# Designing a minibinder for 5-formyltetrahydrofolate cyclo-ligase

The target is 5-formyltetrahydrofolate cyclo-ligase from Flavobacteriales.

Target sequence: MDKFTARKKYQTLRSKLSKNKILDLSIKIANNCLDLNIWSNENYHIYLSIDKKNEVDTKPIINILDGRQKNIIISKSDFKTYSLKNYLLNEDVILKENKYGIPEPINGIQINSDIIDVVFVPLLAYDSKGNRVGYGKGFYDRFLENLGSKTIKIGLSFFPPELLITNIDEKDIKLDYCVSPEKIFNFL

Starting binder: MKKKKEKKKKIIRILKIILIILRVIARILIKKYGISEEELEPLYRAYGKISGILFQLEYSLKQEN

This is the structural model for those sequences.
């Protein structure tokens, strides 16, 4: 299945999920994250969910990170450069939706990407080799290129992987894991 | 129905208190007694599970308003 077909398929599948189902599946995903071997790390990057796109709700995972007293890093999108600016998430940070409905920090301490140990990656689809399909703007492709080679990359999905997604750029960075409501997929 | 909603609010308050206590206990064990994060894994796992239940209950309560 090529990436364009996969993007359409999984956009359609996500659009059919109710708010209640998204919540239930997102809690199951978060509970499965407890079984990842990542928790000795200090600095975790995580995206803030976009309700309009029926994304995995990351609040349960943020709560897990907060309970473990980890450094939580979030991002603001720069649509001029298609890059992410990283900010430390703490109680002083104010979040506002931008014109695209994306929650983002309007203040806070900016964080250099080189200290990030673990990143949770948004996606529409992924395959059995850890290739991923996003929204097509390249934000995370650029972001992942700037991370250290030891940074753990974790996808979150409501759905199982495709066997193979074709027409993927070979230089795109692959996932190490993807967590679904049913299980953890390991690509290492 | 009103009685069931008030019981749900009470459970939510109790769970929030439990999460605060677990966080305080974890901090004390690390700082004062030198307990490692690995040794605290059962506590952190319980925290995670409880926070998921709390998240679901808070959403359910919102739907009733």
């Amino acid at each position: 299945m090529d990436k364009f077909t996969a993007r359409k398929k999984y956009q359609t599948l996500r659009s059919k999920l109710s708010k209640n189902k998204i919540l239930d599946l997102s809690i199951k995903i978060a509970n499965n994250c407890l079984d990842l071997n990542i928790w000795s790390n200090e600095n975790y990057h995580i995206y803030l969910s976009i309700d309009k796109k029926n994304e995995v709700d990351t609040k349960p995972i943020i709560n897990i990170l907060d309970g473990r007293q980890k450094n939580i890093i979030i991002s603001k999108s720069d649509f001029k450069t298609y890059s992410l600016k990283n900010y430390l998430l703490n109680e002083d940070v104010i979040l506002k939706e931008n014109k695209y409905g994306i929650p983002e920090p309007i203040n806070g301490i900016q964080i250099n990407s080189d200290i990030i140990d673990v990143v949770f990656v948004p996606l529409l689809a992924y395959d059995s080799k850890g290739n991923r399909v996003g929204y097509g703007k390249g934000f995370y492709d650029r972001f992942l290129e700037n991370l250290g080679s030891k940074t753990i990359k974790i996808g979150l999905s409501f759905f199982p992987p495709e066997l193979l997604i074709t027409n993927i750029d070979e230089k795109d960075i692959k996932l190490d894991y993807c967590v679904s409501p049913e299980k953890i997929f390991n690509f290492l | 129905m009103k009685k069931k909603k008030e019981k749900k609010k009470k459970i939510i308050r109790i769970l929030k208190i439990i999460l605060i206590i677990l966080r305080v206990i974890a901090r004390i064990l690390i700082k004062k007694y030198g307990i490692s994060e690995e040794e605290l894994e059962p506590l952190y796992r319980a925290y995670g599970k409880i926070s998921g239940i709390l998240f679901q209950l808070e959403y359910s309560l919102k739907q009733e308003n």

Every structure here is a model, and every gain, loss or neutral effect is a computational estimate rather than a measurement.

## Around the target's R68 and K70

Candidate 1 was E37->I + E41->N + R45->V. These residues on the binder's second helix had formed salt bridges with the target's K70, R68 and D35, respectively, and R45 also lay against target L34. The result was a large predicted loss. The binder could no longer be placed with confidence, probably because so much charge pairing vanished at once.

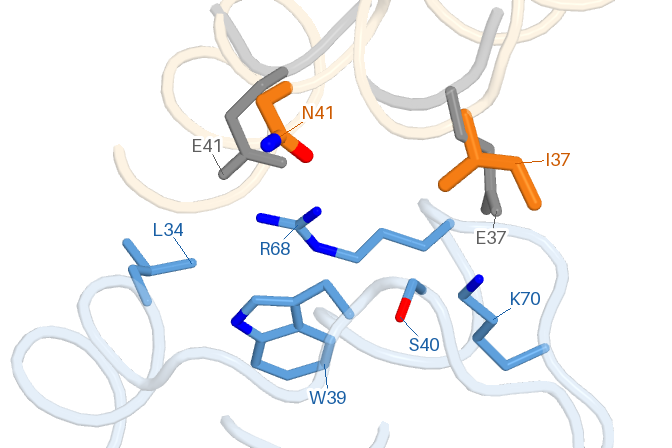
E37->I + E41->N overlaid on the parent's pose near target R68 and K70, with old side chains gray, new ones orange and target residues blue. Throughout, dashed lines are the polar contacts of just the one model drawn; only those that persist from model to model count as bonds in the text.

Candidate 2, E41->V + Y44->M, replaced the binder's partner for target R68 and a ring that rested on target G67 and R68. It was a far poorer predicted binder, again with no reliable pose. Valine cannot pair with arginine and methionine lacks a flat face, so either change may have loosened this patch.

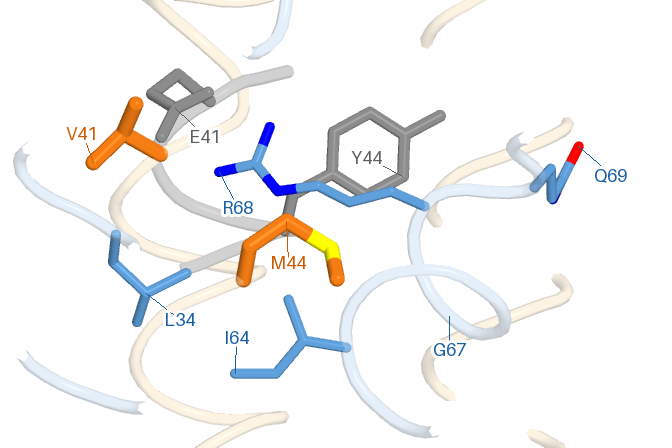
Y44->M + E41->V beside target G67 and R68.

Candidate 3 was Y44->L + R45->M + F55->H. Binder Y44 had covered target G67 and R68, R45 had met L34 and D35, and F55 had spread across L23, I27, D57, K59 and P60. The combination was predicted to impair binding. L44 kept only R68, M45 lost the salt bridge, and H55 gave up I27 while hydrogen bonding to D57. That bond and new contacts elsewhere with target N63 and Q69 apparently could not cover the losses.

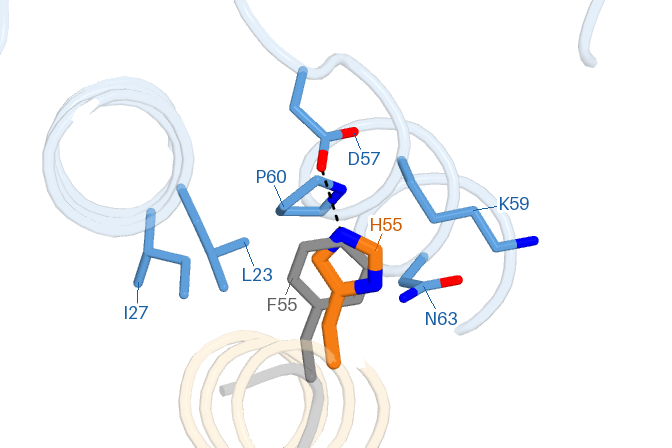
F55->H among target L23, I27, D57, K59 and P60.

## The two ends of the interface

Candidate 4 combined R23->K + K49->Y + Y59->F. On the binder's first helix, R23 had paired with target D66. On the second, K49 had touched target N31 and L34, and Y59 had touched N20 and L23. This was a better predicted binder and became the parent sequence. K23 kept the salt bridge and added G67, Y49 took over the lysine's contacts, and F59 added K19, although binder R45 slipped off L34. An aromatic ring may suit the greasy L34 better than lysine does, but no mutation was tested alone.

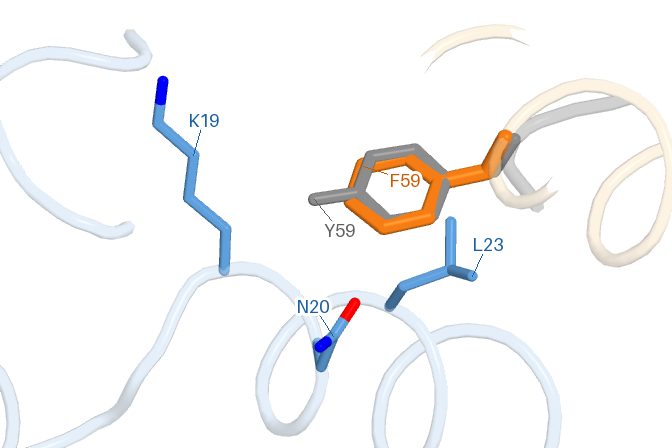
Y59->F next to target K19, N20 and L23.

Candidate 5, E37->F + Y44->W, put bulky rings where the binder had paired with target K70 and covered G67 and R68. A large predicted loss followed, and the pose became uncertain. As in candidate 1, a hydrophobic residue had replaced E37, which suggests that its charge matters.

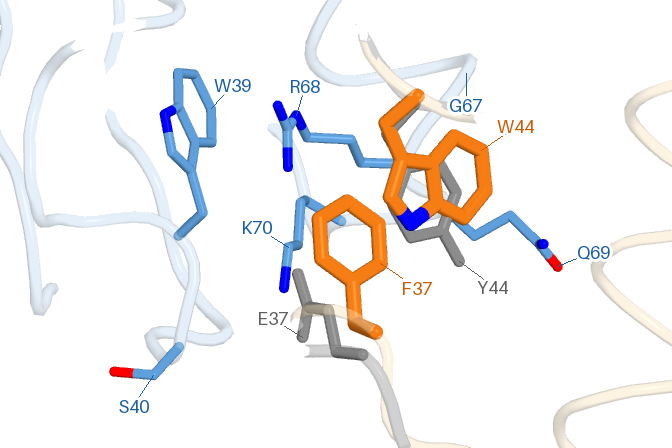
E37->F + Y44->W overlaid on the parent's pose near target W39, G67, R68 and K70.

Candidate 6 was E41->V + Y44->V + S51->E. Binder E41 and Y44 had both engaged target R68, while S51 only grazed N63 and I64. These mutations were predicted to impair binding severely, and no convincing pose emerged. Losing both the acid and the ring is a plausible cause, though crowding by the larger E51 cannot be excluded.

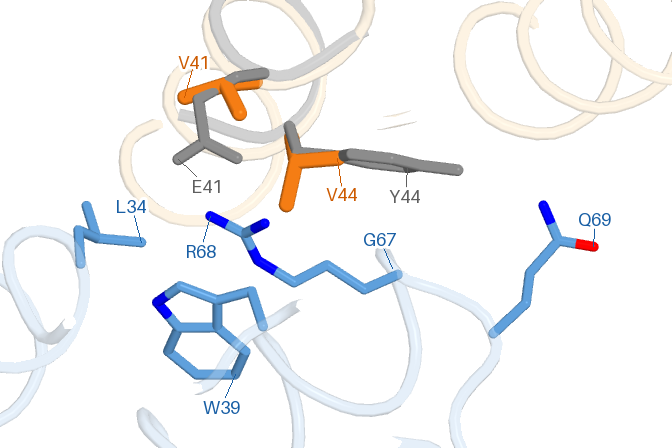
Y44->V + E41->V overlaid on the parent's pose near target G67 and R68.

Candidate 7, E41->D + Y44->F + F59->Y, altered the same two partners of target R68 and the ring touching K19, N20 and L23. Predicted binding was essentially unchanged, so the parent sequence stayed. D41 preserved the salt bridge and F44 preserved the packing, suggesting that an acid and a ring matter more than their exact identities. Y59 kept only L23, so the extra contacts of F59 may count for little.

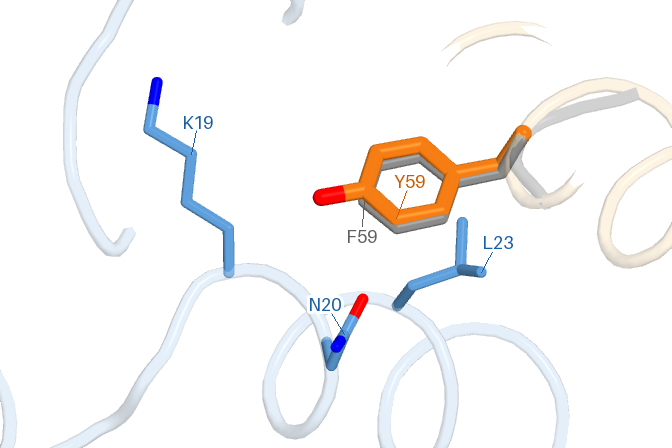
F59->Y alongside target K19, N20 and L23.

## The middle of the interface and the target's D24

Candidate 8 was G48->A + F55->L. Binder G48 had only brushed target N31, L34 and I64, whereas F55 had a broad footprint on L23, I27, D57, K59 and P60. The pair was predicted to improve binding, and this became the new parent sequence.

A48 nestled against L34 and I64, while L55 touched just K59 and P60. Elsewhere, binder E37 gained target W39 and a salt bridge to R68, binder R27 reached Q69, and binder Q56 left L23. Alanine probably filled a small hydrophobic gap, and it also favors a helix more than glycine does. Still, its effect cannot be separated from the leucine's.

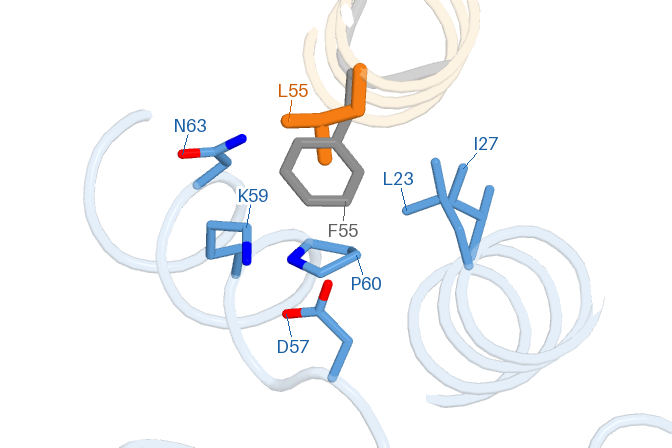
F55->L near target L23, I27, K59 and P60.

Candidate 9 was K23->L + I30->H + Q56->H. Binder K23 had paired with target D66 and touched G67, I30 had skimmed Q69, and Q56 had hydrogen bonded to D24 while leaning on I27. It proved a poorer predicted binder. The new leucine kept only G67, H30 found no stable partner, and H56 touched D24 and I27 without the hydrogen bond. The recent extra contacts of binder R27 and E37 also disappeared. The missing polar pairings are a likely explanation.

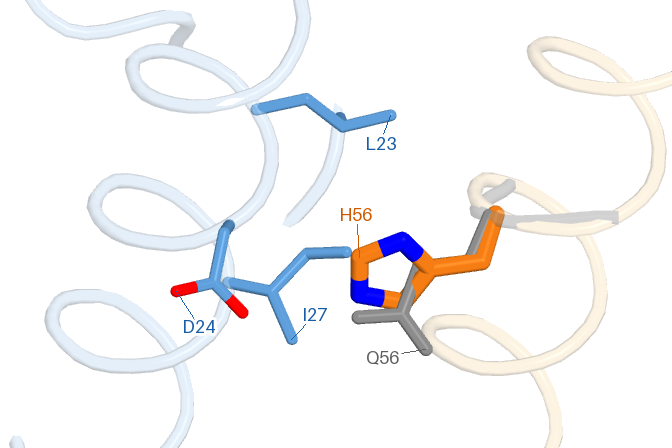
Q56->H facing target L23, D24 and I27.

Candidate 10, G52->S + Q56->R, changed a binder glycine that hardly reached target I27 and the glutamine that contacted D24 and I27. There was no clear predicted gain or loss. S52 packed against I27, and R56 kept I27 while forming a salt bridge with D24. Binder Y47 gained a hydrogen bond to target D66 and S51 met N63, but E37 lost W39 and R68, perhaps offsetting the additions.

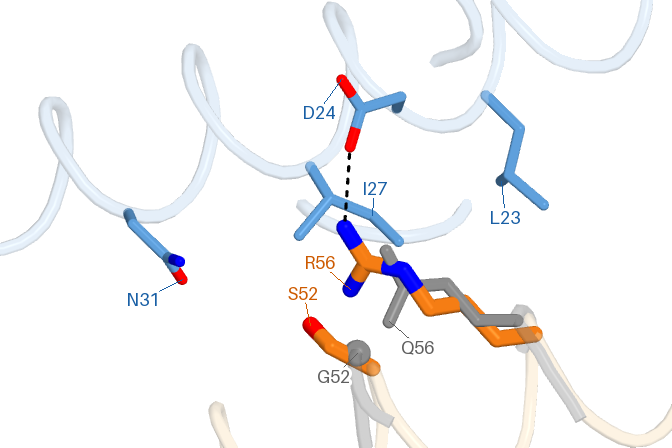
Q56->R + G52->S near target D24 and I27.

Candidate 11 was K7->R + G52->S + Q56->R, repeating those mutations beside target D24 and I27 and adding one at a binder lysine with no lasting target contact. Predicted binding again held level. R7 stayed out of the interface, and the same new contacts appeared. This time E37 kept its partners, so the contacts do not explain the lack of a gain.

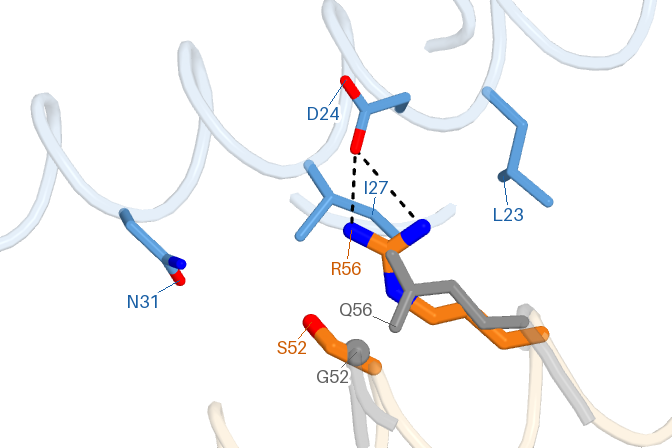
Q56->R + G52->S with target L23, D24, I27 and N31.

In candidate 12, Q56->R + Q63->E, the binder's hydrogen bond donor to target D24 changed along with a glutamine outside the interface. The predicted effect was neutral. R56 once more paired with D24 and touched I27, binder S51 met target N63, and E63 made no stable contact. An exposed salt bridge competes with water, so it may offer little over the glutamine's hydrogen bond.

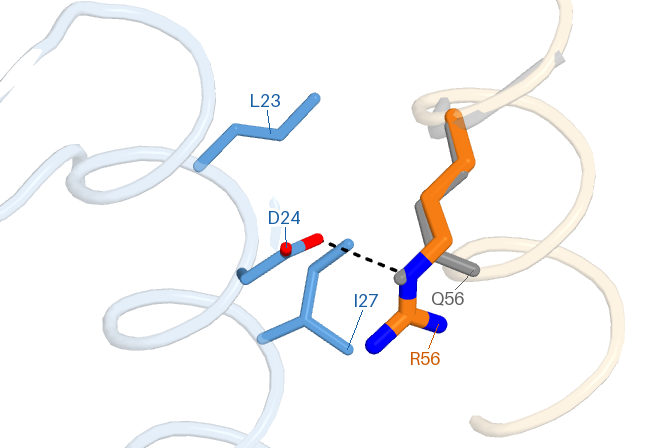
Q56->R beside target D24 and I27.

## The first helix and the target's D66 to Q69

Candidate 13 was K23->N + E41->Y + Y44->W. Binder K23 and E41 had formed salt bridges with target D66 and R68, and Y44 had covered G67 and R68. The outcome was a predicted loss. N23 hydrogen bonded to Q69 and the G67 backbone, Y41 turned to L34 and D35, and W44 kept the tyrosine's contacts. Binder R45 gained a hydrogen bond to the target's N31 backbone, but Y49 lost N31 and L34, and E37 lost W39.

The new hydrogen bonds apparently could not replace the lost salt bridges and packing. Because a pose survived with W44, the trouble in candidate 5 may have owed more to E37->F.

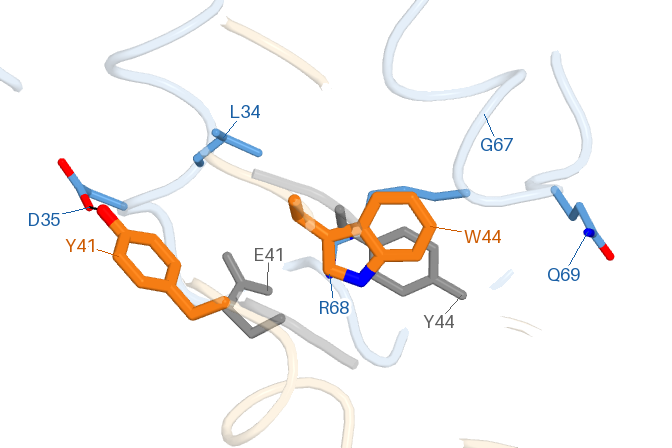
Y44->W + E41->Y among target L34, D35, G67 and R68.

Candidate 14, K23->V + A26->D, replaced the binder lysine touching target D66 and G67 and an alanine at the edge of Q69. It was predicted to impair binding. V23 scarcely reached Q69, while D26 hydrogen bonded to it. Binder E37 lost W39 and R68, and Y44 lost G67. Every candidate with an uncharged residue at binder position 23 fared worse, which points to the D66 salt bridge, although each carried other mutations.

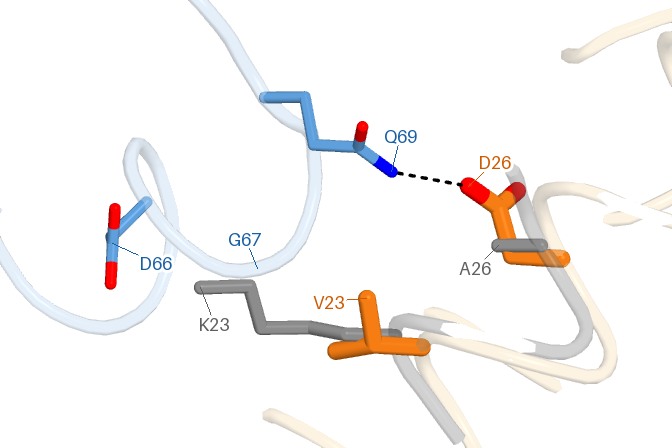
K23->V + A26->D near target D66, G67 and Q69.

Candidate 15 was R27->K + E64->M + N65->Q. Binder R27 had packed against and hydrogen bonded to target Q69, while the two terminal residues had no regular partners. Predicted binding stayed about the same. K27 kept the packing without the hydrogen bond, which therefore seems dispensable, and M64 and Q65 remained outside the interface.

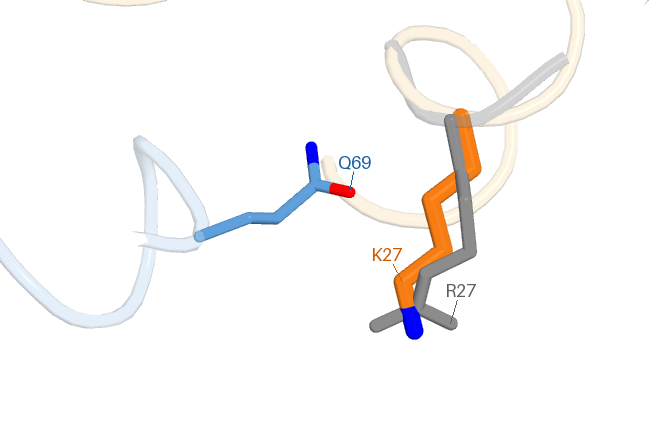
R27->K next to target Q69.

## What the target wants

The best design was candidate 8, which carried R23->K + G48->A + K49->Y + F55->L + Y59->F. It was a better predicted binder than the start, with a confidently modelled interface.

Final binder: MKKKKEKKKKIIRILKIILIILKVIARILIKKYGISEEELEPLYRAYAYISGILLQLEFSLKQEN

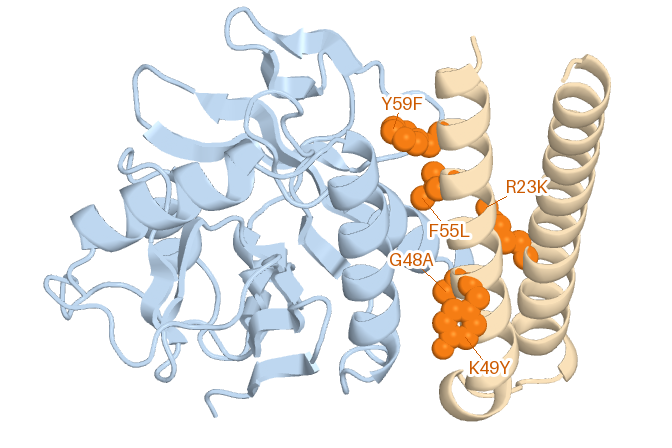
The final complex, with the target pale blue, the binder pale orange and side chains that differ from the start as orange spheres.

The predictions favor complementary charges around the target's D66 to K70 stretch: lysine or arginine at binder position 23 for D66, glutamate at 37 for K70 and R68, and either acid at 41 for R68. They also favor keeping binder R45 opposite target D35, and tyrosine or phenylalanine at 44 over G67 and R68.

Further along the second helix, the favored combination has alanine at 48 against target L34 and I64, tyrosine at 49 on N31 and L34, and leucine at 55 on K59 and P60. Position 56 accepts glutamine or arginine facing target D24, and 59 accepts phenylalanine or tyrosine against target L23.

The main things to avoid are uncharged replacements at binder positions 23, 37, 41 and 45, and nonaromatic ones at 44. All appeared only in poorer predicted binders, though always alongside other mutations. Extra polar contacts did not guarantee a predicted gain, so the predictions favor preserving the existing salt bridges while refining the packing between them.